# Side-chain replacements in a nanobody against an MmcQ/YjbR family protein

The starting design is a nanobody modeled against a mostly helical surface of an MmcQ/YjbR family DNA-binding protein from Mucilaginibacter. All complexes here are computed, so every binding outcome is a prediction and not a measurement.

Target: MPNAYQTVNVLKLIRETLLPLPGTREGNRLGDIGFYIQKKLLCLLKADGETLSLYHHDRDILIAANPDIYYITPHFQNYPYVLVRLPLIADEELIPLLINAWKLKANKTQLKAFEMLTKPGA

Starting design: QVQLQESGGGLVQAGGSLRLSCAASGTISGDNPMGWYRQAPGKEREFVATIYITGVTRYADSVKGRFTISRDNAKNTVYLQMNSLKPEDTAVYYCAVIEFDFRRPSGSVKYWGQGTQVTVSS

Predicted structure:
Amino acid sequence: MPNAYQTVNVLKLIRETLLPLPGTREGNRLGDIGFYIQKKLLCLLKADGETLSLYHHDRDILIAANPDIYYITPHFQNYPYVLVRLPLIADEELIPLLINAWKLKANKTQLKAFEMLTKPGA
Amino acid sequence: QVQLQESGGGLVQAGGSLRLSCAASGTISGDNPMGWYRQAPGKEREFVATIYITGVTRYADSVKGRFTISRDNAKNTVYLQMNSLKPEDTAVYYCAVIEFDFRRPSGSVKYWGQGTQVTVSS
Repeated sequence: MPNAYQTVNVLKLIRETLLPLPGTREGNRLGDIGFYIQKKLLCLLKADGETLSLYHHDRDILIAANPDIYYITPHFQNYPYVLVRLPLIADEELIPLLINAWKLKANKTQLKAFEMLTKPGA
Repeated sequence: QVQLQESGGGLVQAGGSLRLSCAASGTISGDNPMGWYRQAPGKEREFVATIYITGVTRYADSVKGRFTISRDNAKNTVYLQMNSLKPEDTAVYYCAVIEFDFRRPSGSVKYWGQGTQVTVSS
């Protein structure tokens, strides 16, 4: 049985990880919650609150390493996204994947803005 | 090649505070998380805290609310503020640089520090 309190907690984690990153915004997409850099989708939290579609170039490696957590459906066969079973993934694994998705989509201006945000005393 | 040097350990009474520092020499990728681990006598080395380049932090349940990790990216230095110390916090504390390999979803420590002893007397 999915736990609605875990769904709220995972959304909080995704927001805390992605929204401080330059150019990142949150949007509603047909009941799903999307995270974007400009118009580019980084990830989509599905309405069930337990599934995240996440931009990733090497999804076959993730699926091979842990098929209980990572998978695709035929719809995603030609898209560089992986589906993540959020109740099964640890935060320390999810956080780097979210940041990686941002880094893969960010442009030079956004990466420069990120460097300004990480300076000492900022 | 990176070397990590911890400082700030020592003897403190229960309820007291200590601040650990870890200075890195050499080049660290800006997207490698840094963290703290600890090892008490006769026990396995355990996770304490991690900080990611975005500023997101993660803590072991046993230290949450008492310890605060922070990072000065320009100085390649990570800190651990330890408040409300308990005798159970007695351990050698190790600074770590973590490398996330998407083929191994749990991260692994790329570089370890030498360790600094923290002793909490009752």

Numbering is sequential along each chain, not by an antibody scheme. In CDR1, Asp31 forms a salt bridge with target Lys103. In CDR2, Tyr52, Ile53, Thr54 and Val56 cover a surface that includes target Thr17, Leu21, Ile95 and Phe114, while Arg58 pairs with target Asp91. In CDR3, Phe100, Phe102, Arg103 and Pro105 reach target Pro96, Asn100, Ile61 and Glu93, respectively.

Each design is built from and compared with the parent sequence, the best so far.

## Ile53 to Phe and Arg103 to Tyr

Once Ile53 to Phe and Arg103 to Tyr are in the sequence, predicted affinity is lower. In the parent, Ile53 rests against target Phe114 and Thr118, and Arg103 against target Ile61. The aromatic pair yields no reliable model of the complex, leaving the cause open. Neither replacement is kept.

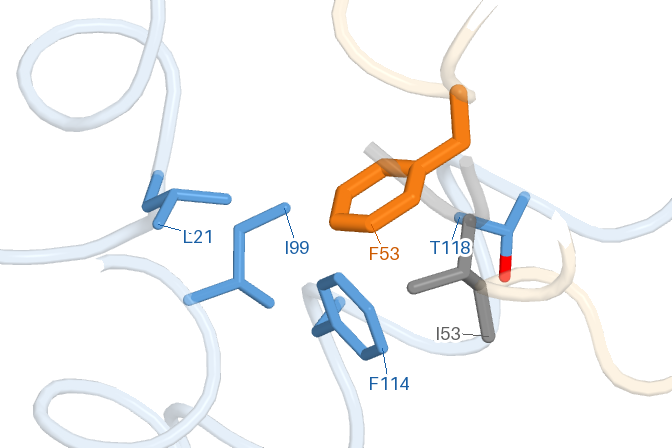
Ile53 to Phe near target Leu21, Phe114 and Thr118, with the old side chain gray, the new one orange and target residues blue. The close-ups each come from a single predicted structure, whose polar contacts are dashed; the description keeps to bonds found in a majority of the models.

## Thr54 to Val

Following Thr54 to Val, the modeled complex is more stable. Threonine touches target Leu21, while valine also reaches Thr17 and Ile99, although binder Val56 leaves target Ile95. Exchanging a hydroxyl for a methyl at similar size probably suits this largely nonpolar patch. Val54 joins the parent sequence.

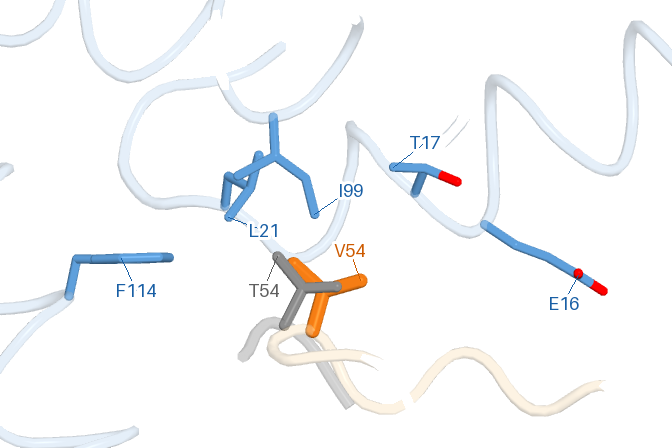
Thr54 to Val beside target Thr17, Leu21 and Ile99.

## Ile53 to Phe

Given Ile53 to Phe alone, the binder is expected to bind worse. The ring retains target Phe114 and Thr118 and adds Leu21, and contacts appear elsewhere, including a backbone hydrogen bond from binder Phe102 to target His56. These gains do not explain the decline. Ile53 stays.

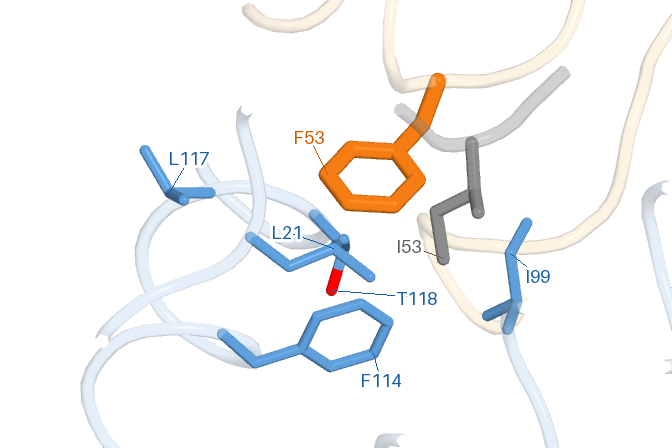
Ile53 to Phe among target Leu21, Phe114 and Thr118.

## Val56 to Arg

With Val56 to Arg, the binder may well bind far less avidly, the models suggest. Valine in CDR2 lies against target Glu16 and Thr17. Arginine could in principle pair with the glutamate, but no dependable binding geometry emerges, perhaps because the long side chain lacks room. Val56 stays.

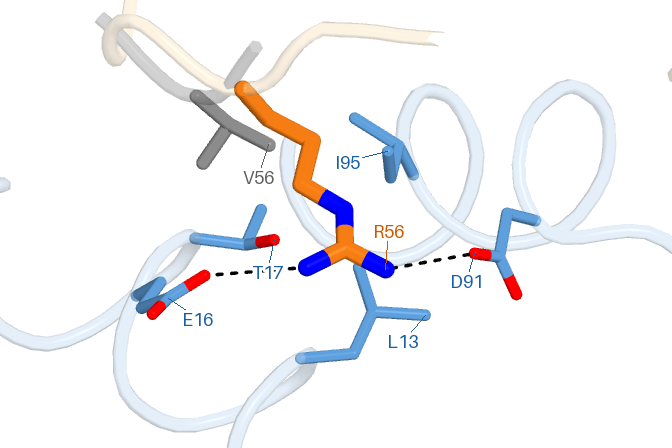
Val56 to Arg near target Leu13, Glu16 and Thr17.

## Pro105 to Leu

With Pro105 to Leu in place, the binder is predicted to far outperform the parent sequence. Proline only grazes target Asn66 and Glu93, whereas leucine settles among Leu62, Ala65, Tyr70 and Glu93. Its branched side chain seems to fill a hydrophobic hollow that proline leaves open. Binder Val56 also gains target Leu13, while binder Arg103 loses target Ile61. Leu105 is carried forward.

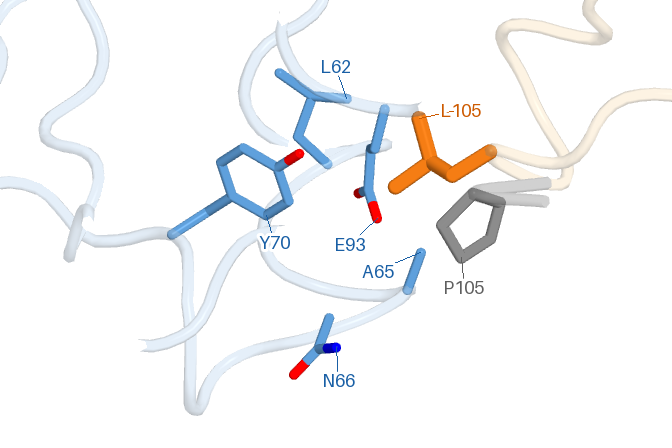
Pro105 to Leu among target Leu62, Ala65, Tyr70 and Glu93.

## Asp31 to Phe and Ser106 to Thr

Once Asp31 to Phe and Ser106 to Thr are present, computed affinity is higher. Position 31 trades its salt bridge with target Lys103 for nonpolar contact with Ile99, Trp102, Lys103 and Phe114. Neither serine nor threonine at CDR3 position 106 steadily touches the target. The ring is the likelier contributor, but this design cannot separate the two. Both are carried forward.

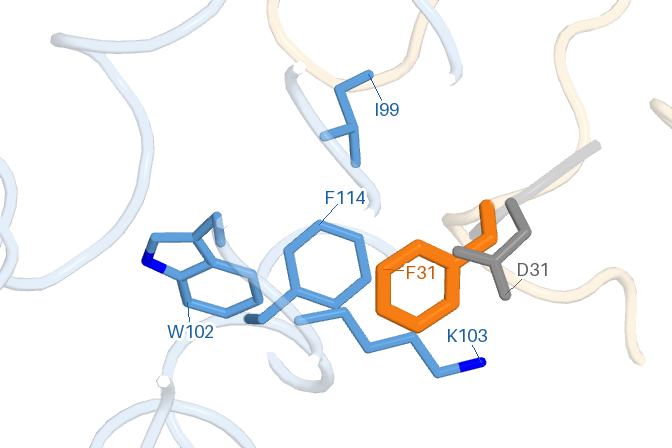
Asp31 to Phe beside target Ile99, Trp102, Lys103 and Phe114.

## Gly30 to Ile and Ile53 to Val

Following Gly30 to Ile and Ile53 to Val, the predicted complex is much less stable. In CDR1, Ile30 meets target Phe114 and Glu115, where glycine only brushed the surface. The shorter Val53 keeps target Phe114 but loses Leu117 and Thr118, and the hydrogen bond from framework Asn73 to the target's Leu117 backbone disappears. Lost reach or lost glycine flexibility could be responsible. Both replacements are dropped.

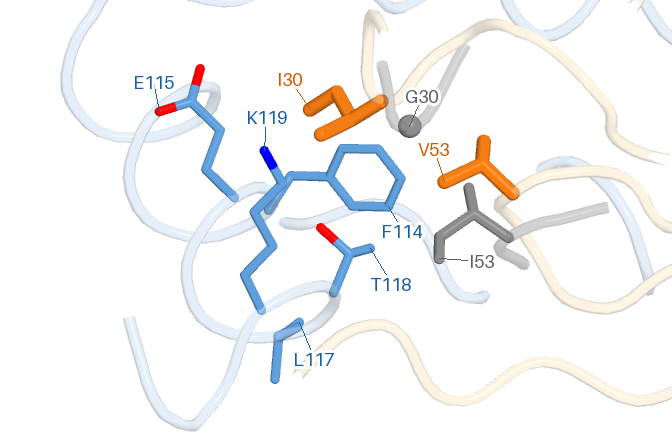
Gly30 to Ile and Ile53 to Val near target Phe114, Glu115, Leu117 and Thr118.

## Ile53 to Trp and Phe102 to Trp

If the binder receives Ile53 to Trp and Phe102 to Trp, it is expected to bind far worse. Ile53 normally meets target Phe114, Leu117 and Thr118, and Phe102 meets target Pro96, Leu97 and Asn100. With the tryptophans, the binder cannot be placed reliably. Crowding at either site is plausible, and neither is kept.

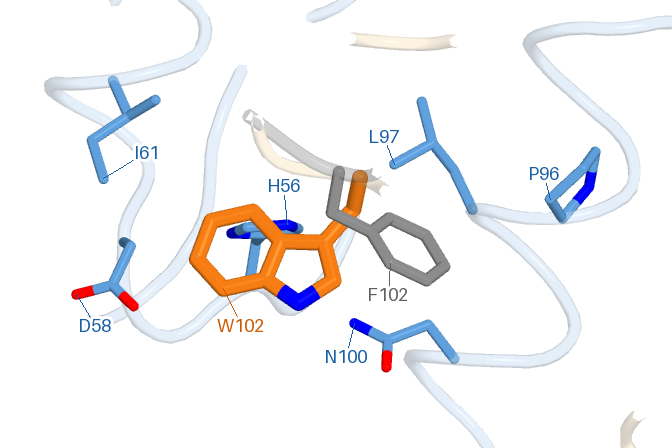
Phe102 to Trp near target Pro96, Leu97 and Asn100.

## Leu105 to Phe

With Leu105 to Phe, the modeled binder may well hold the target far less tightly. The ring keeps target Leu62 and Ala65 and adds Ile61, but gives up Tyr70 and Glu93. Both side chains are hydrophobic, so the hollow appears to select for shape as well. Leu105 stays.

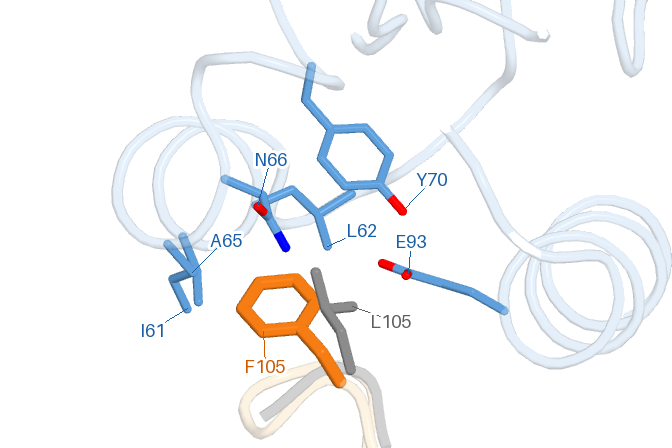
Leu105 to Phe among target Ile61, Leu62, Ala65 and Tyr70.

## Phe31 to Pro and Arg103 to Lys

With Phe31 to Pro and Arg103 to Lys in place, the binder falls far behind the parent sequence in predicted binding. Proline retains target Phe114 but loses Ile99, Trp102 and Lys103. The binder's new lysine only skims target Ile61, which arginine leaned against. Thinner packing at either site may contribute, and both are discarded.

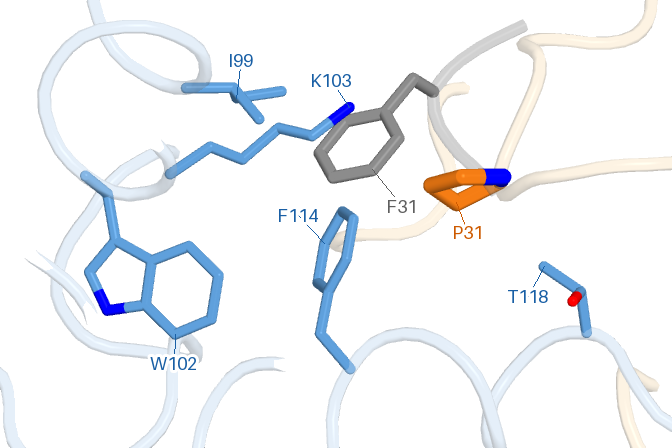
Phe31 to Pro near target Ile99, Trp102, Lys103 and Phe114.

## Gly30 to Trp and Leu105 to Arg

Once Gly30 to Trp and Leu105 to Arg are introduced, predicted affinity is far lower. The binder shifts, and Trp30 spreads over a target patch including Trp102 and Phe114, both of which binder Phe31 loses. Arg105 touches target Asn66 and forms a salt bridge with Glu93, but abandons Leu62, Ala65 and Tyr70. The new contacts apparently cannot make up for the old. Neither replacement is kept.

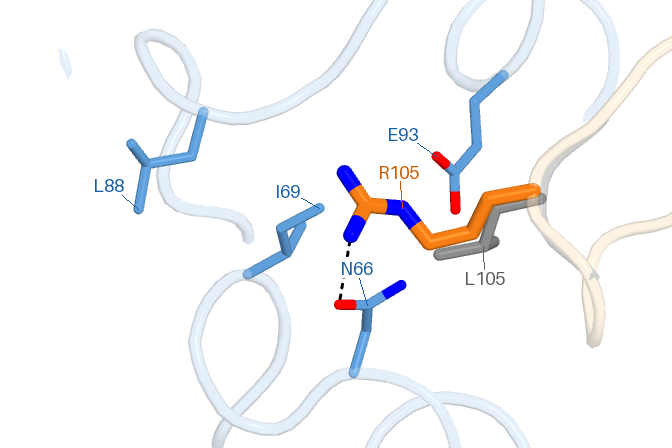
Leu105 to Arg near target Asn66 and Glu93, with the old binder overlaid on the new pose.

## Val54 to Lys and Phe102 to Lys

Following Val54 to Lys and Phe102 to Lys, the computed complex is far less stable. The binder docks differently: position 54 leaves target Thr17, Pro20 and Leu21 for a salt bridge with Asp91 and a hydrogen bond to the Ile89 backbone. Position 102 loses steady contact altogether. Charges probably suit the original nonpolar sites poorly, though their separate effects are unknown. Both are dropped.

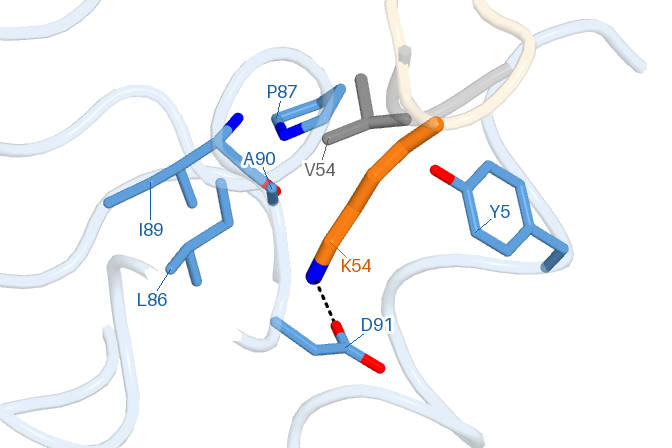
Val54 to Lys near target Ile89, Ala90 and Asp91, with the old binder overlaid on the new pose.

## Phe100 to Met

Given Phe100 to Met, the binder will likely bind far worse, according to the models. Methionine keeps target Pro96 but loses Glu93. Binder Leu105 also loses target Ala65 and Tyr70, and a new salt bridge from binder Arg103 to target Asp58 does not compensate. The rigid ring may help seat the rest of CDR3. Phe100 stays.

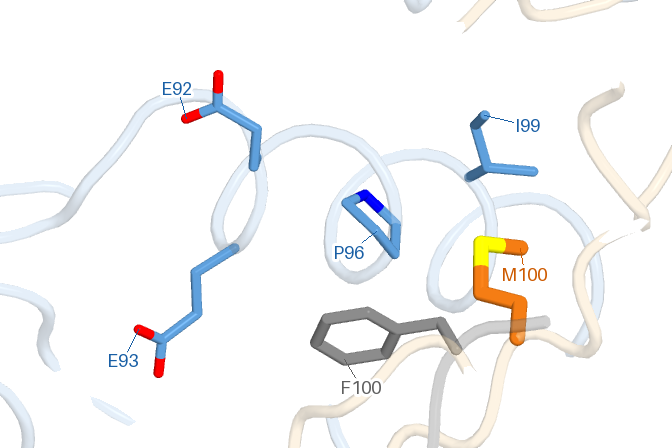
Phe100 to Met beside target Glu93 and Pro96.

## Ile53 to Phe in the current parent

With Ile53 to Phe, the binder is now predicted to bind about as avidly as its parent. Both side chains meet target Phe114, Leu117 and Thr118. In the framework, Asn76 gains target Pro120 while Asn73 loses its hydrogen bond. The earlier penalty seems to depend on the surrounding sequence, but the ring still brings no advantage. Ile53 stays.

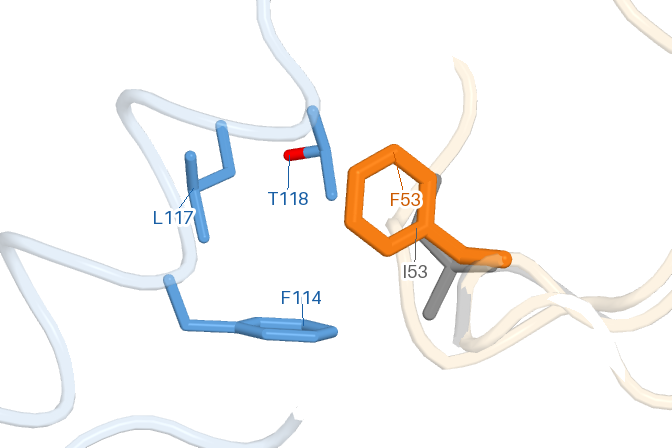
Ile53 to Phe beside target Phe114, Leu117 and Thr118.

## Phe31 to Glu

With Phe31 to Glu in place, the modeled binder underperforms the parent sequence. Glutamate restores the salt bridge with target Lys103 and touches Phe114, but loses Ile99 and Trp102. This single replacement suggests that covering the hydrophobic patch is worth more than pairing with its lysine. Phe31 stays.

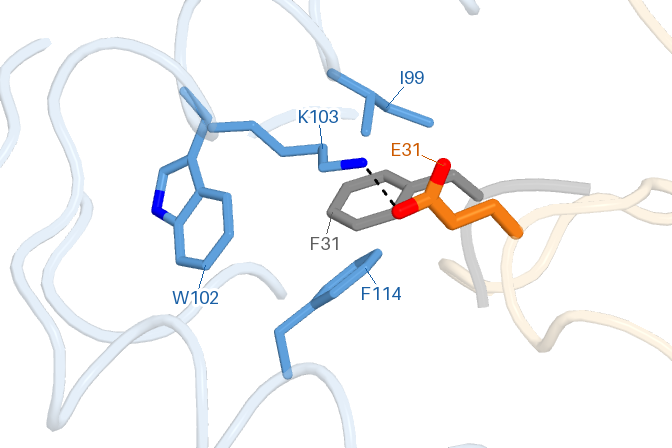
Phe31 to Glu near target Ile99, Trp102, Lys103 and Phe114.

## Leu105 to Pro

Once Leu105 reverts to Pro, expected affinity is much lower. Proline touches target Leu62, Glu93 and Leu97 but misses Ala65 and Tyr70, and binder Phe100 and Phe102 each lose some packing. This supports the idea that leucine's reach into the hollow matters. Leu105 stays.

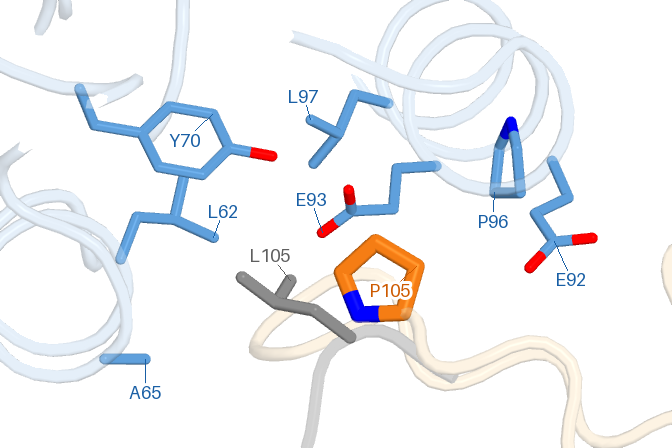
Leu105 to Pro among target Leu62, Ala65, Tyr70 and Leu97.

## Tyr52 to Asp and Phe100 to Tyr

Following Tyr52 to Asp and Phe100 to Tyr, the complex is predicted to be far less stable. In the parent, Tyr52 covers target Ile95, and Phe100 covers target Glu93 and Pro96. Both replacements add polarity, which may be costly to bury, but there is no trustworthy model to confirm this. Neither is kept.

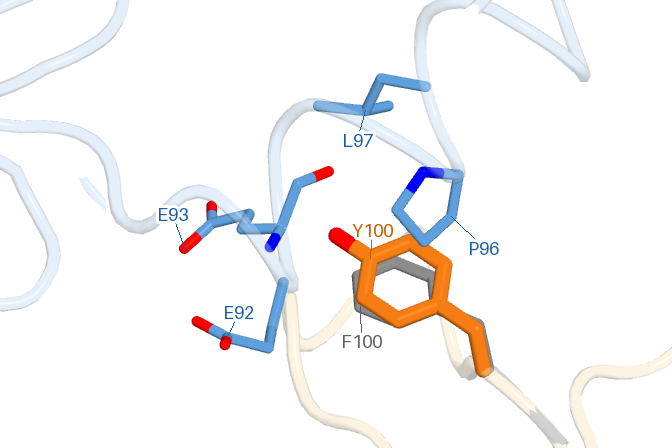
Phe100 to Tyr near target Glu93 and Pro96, with the variant overlaid on the earlier design's pose.

## Ile28 to Gln

If Ile28 becomes Gln, the binder is expected to bind far worse. Isoleucine only grazes target Thr118, glutamine makes no lasting contact, and binder Ile53 loses target Leu117. These small changes hardly explain so large a decline, though Ile28 might support the shape of CDR1. It stays.

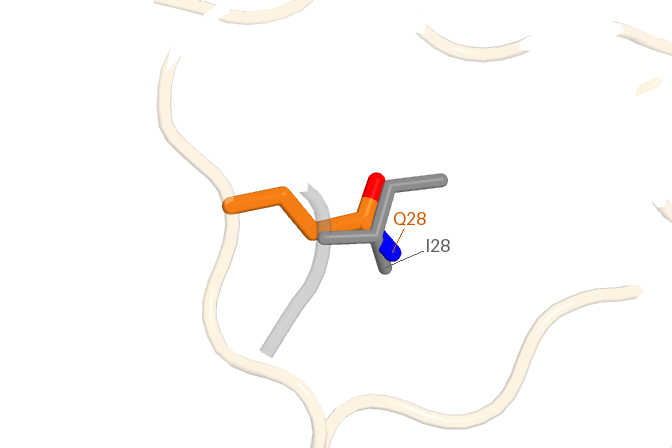
Ile28 to Gln, with no target residue close enough to be drawn.

## The resulting design

The best design overall carries Asp31 to Phe, Thr54 to Val, Pro105 to Leu and Ser106 to Thr. It is predicted to bind far better than the starting design, and its interface is modeled with confidence.

Final design: QVQLQESGGGLVQAGGSLRLSCAASGTISGFNPMGWYRQAPGKEREFVATIYIVGVTRYADSVKGRFTISRDNAKNTVYLQMNSLKPEDTAVYYCAVIEFDFRRLTGSVKYWGQGTQVTVSS

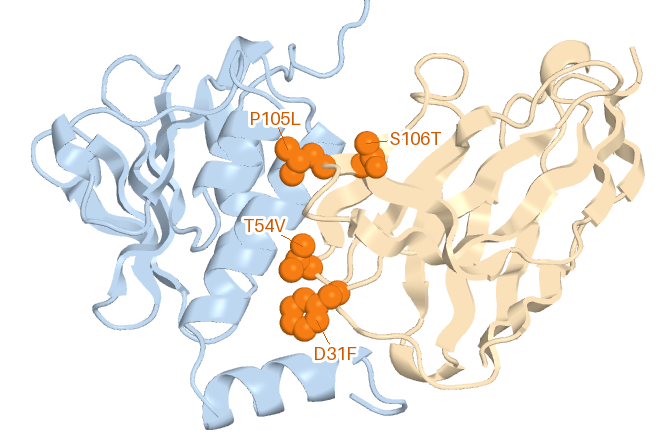
The whole final complex, with the target pale blue, the binder pale orange and side chains that differ from the start as orange spheres.

## What this target wants

The predictions favor nonpolar side chains matched to each site. The clearest case is leucine at binder position 105, against target Leu62, Ala65 and Tyr70. They also favor an aromatic ring at 31, over target Ile99, Trp102 and Phe114, and compact valine at 54, beside target Thr17, Pro20 and Leu21.

Single replacements support keeping binder Ile28, Val56 and Phe100, and nothing tried improves on Ile53. Binder Tyr52, Phe102 and Arg103 also line the interface but are varied only in combination. The Arg58 salt bridge to target Asp91 and the Asn73 hydrogen bond to target Leu117 are present but not directly tested.

The models discourage trading hydrophobic coverage for a salt bridge, putting a long charged side chain at 56, or assuming that a bigger ring fits better. Both designs that replace Gly30 also fare poorly, although each carries another change.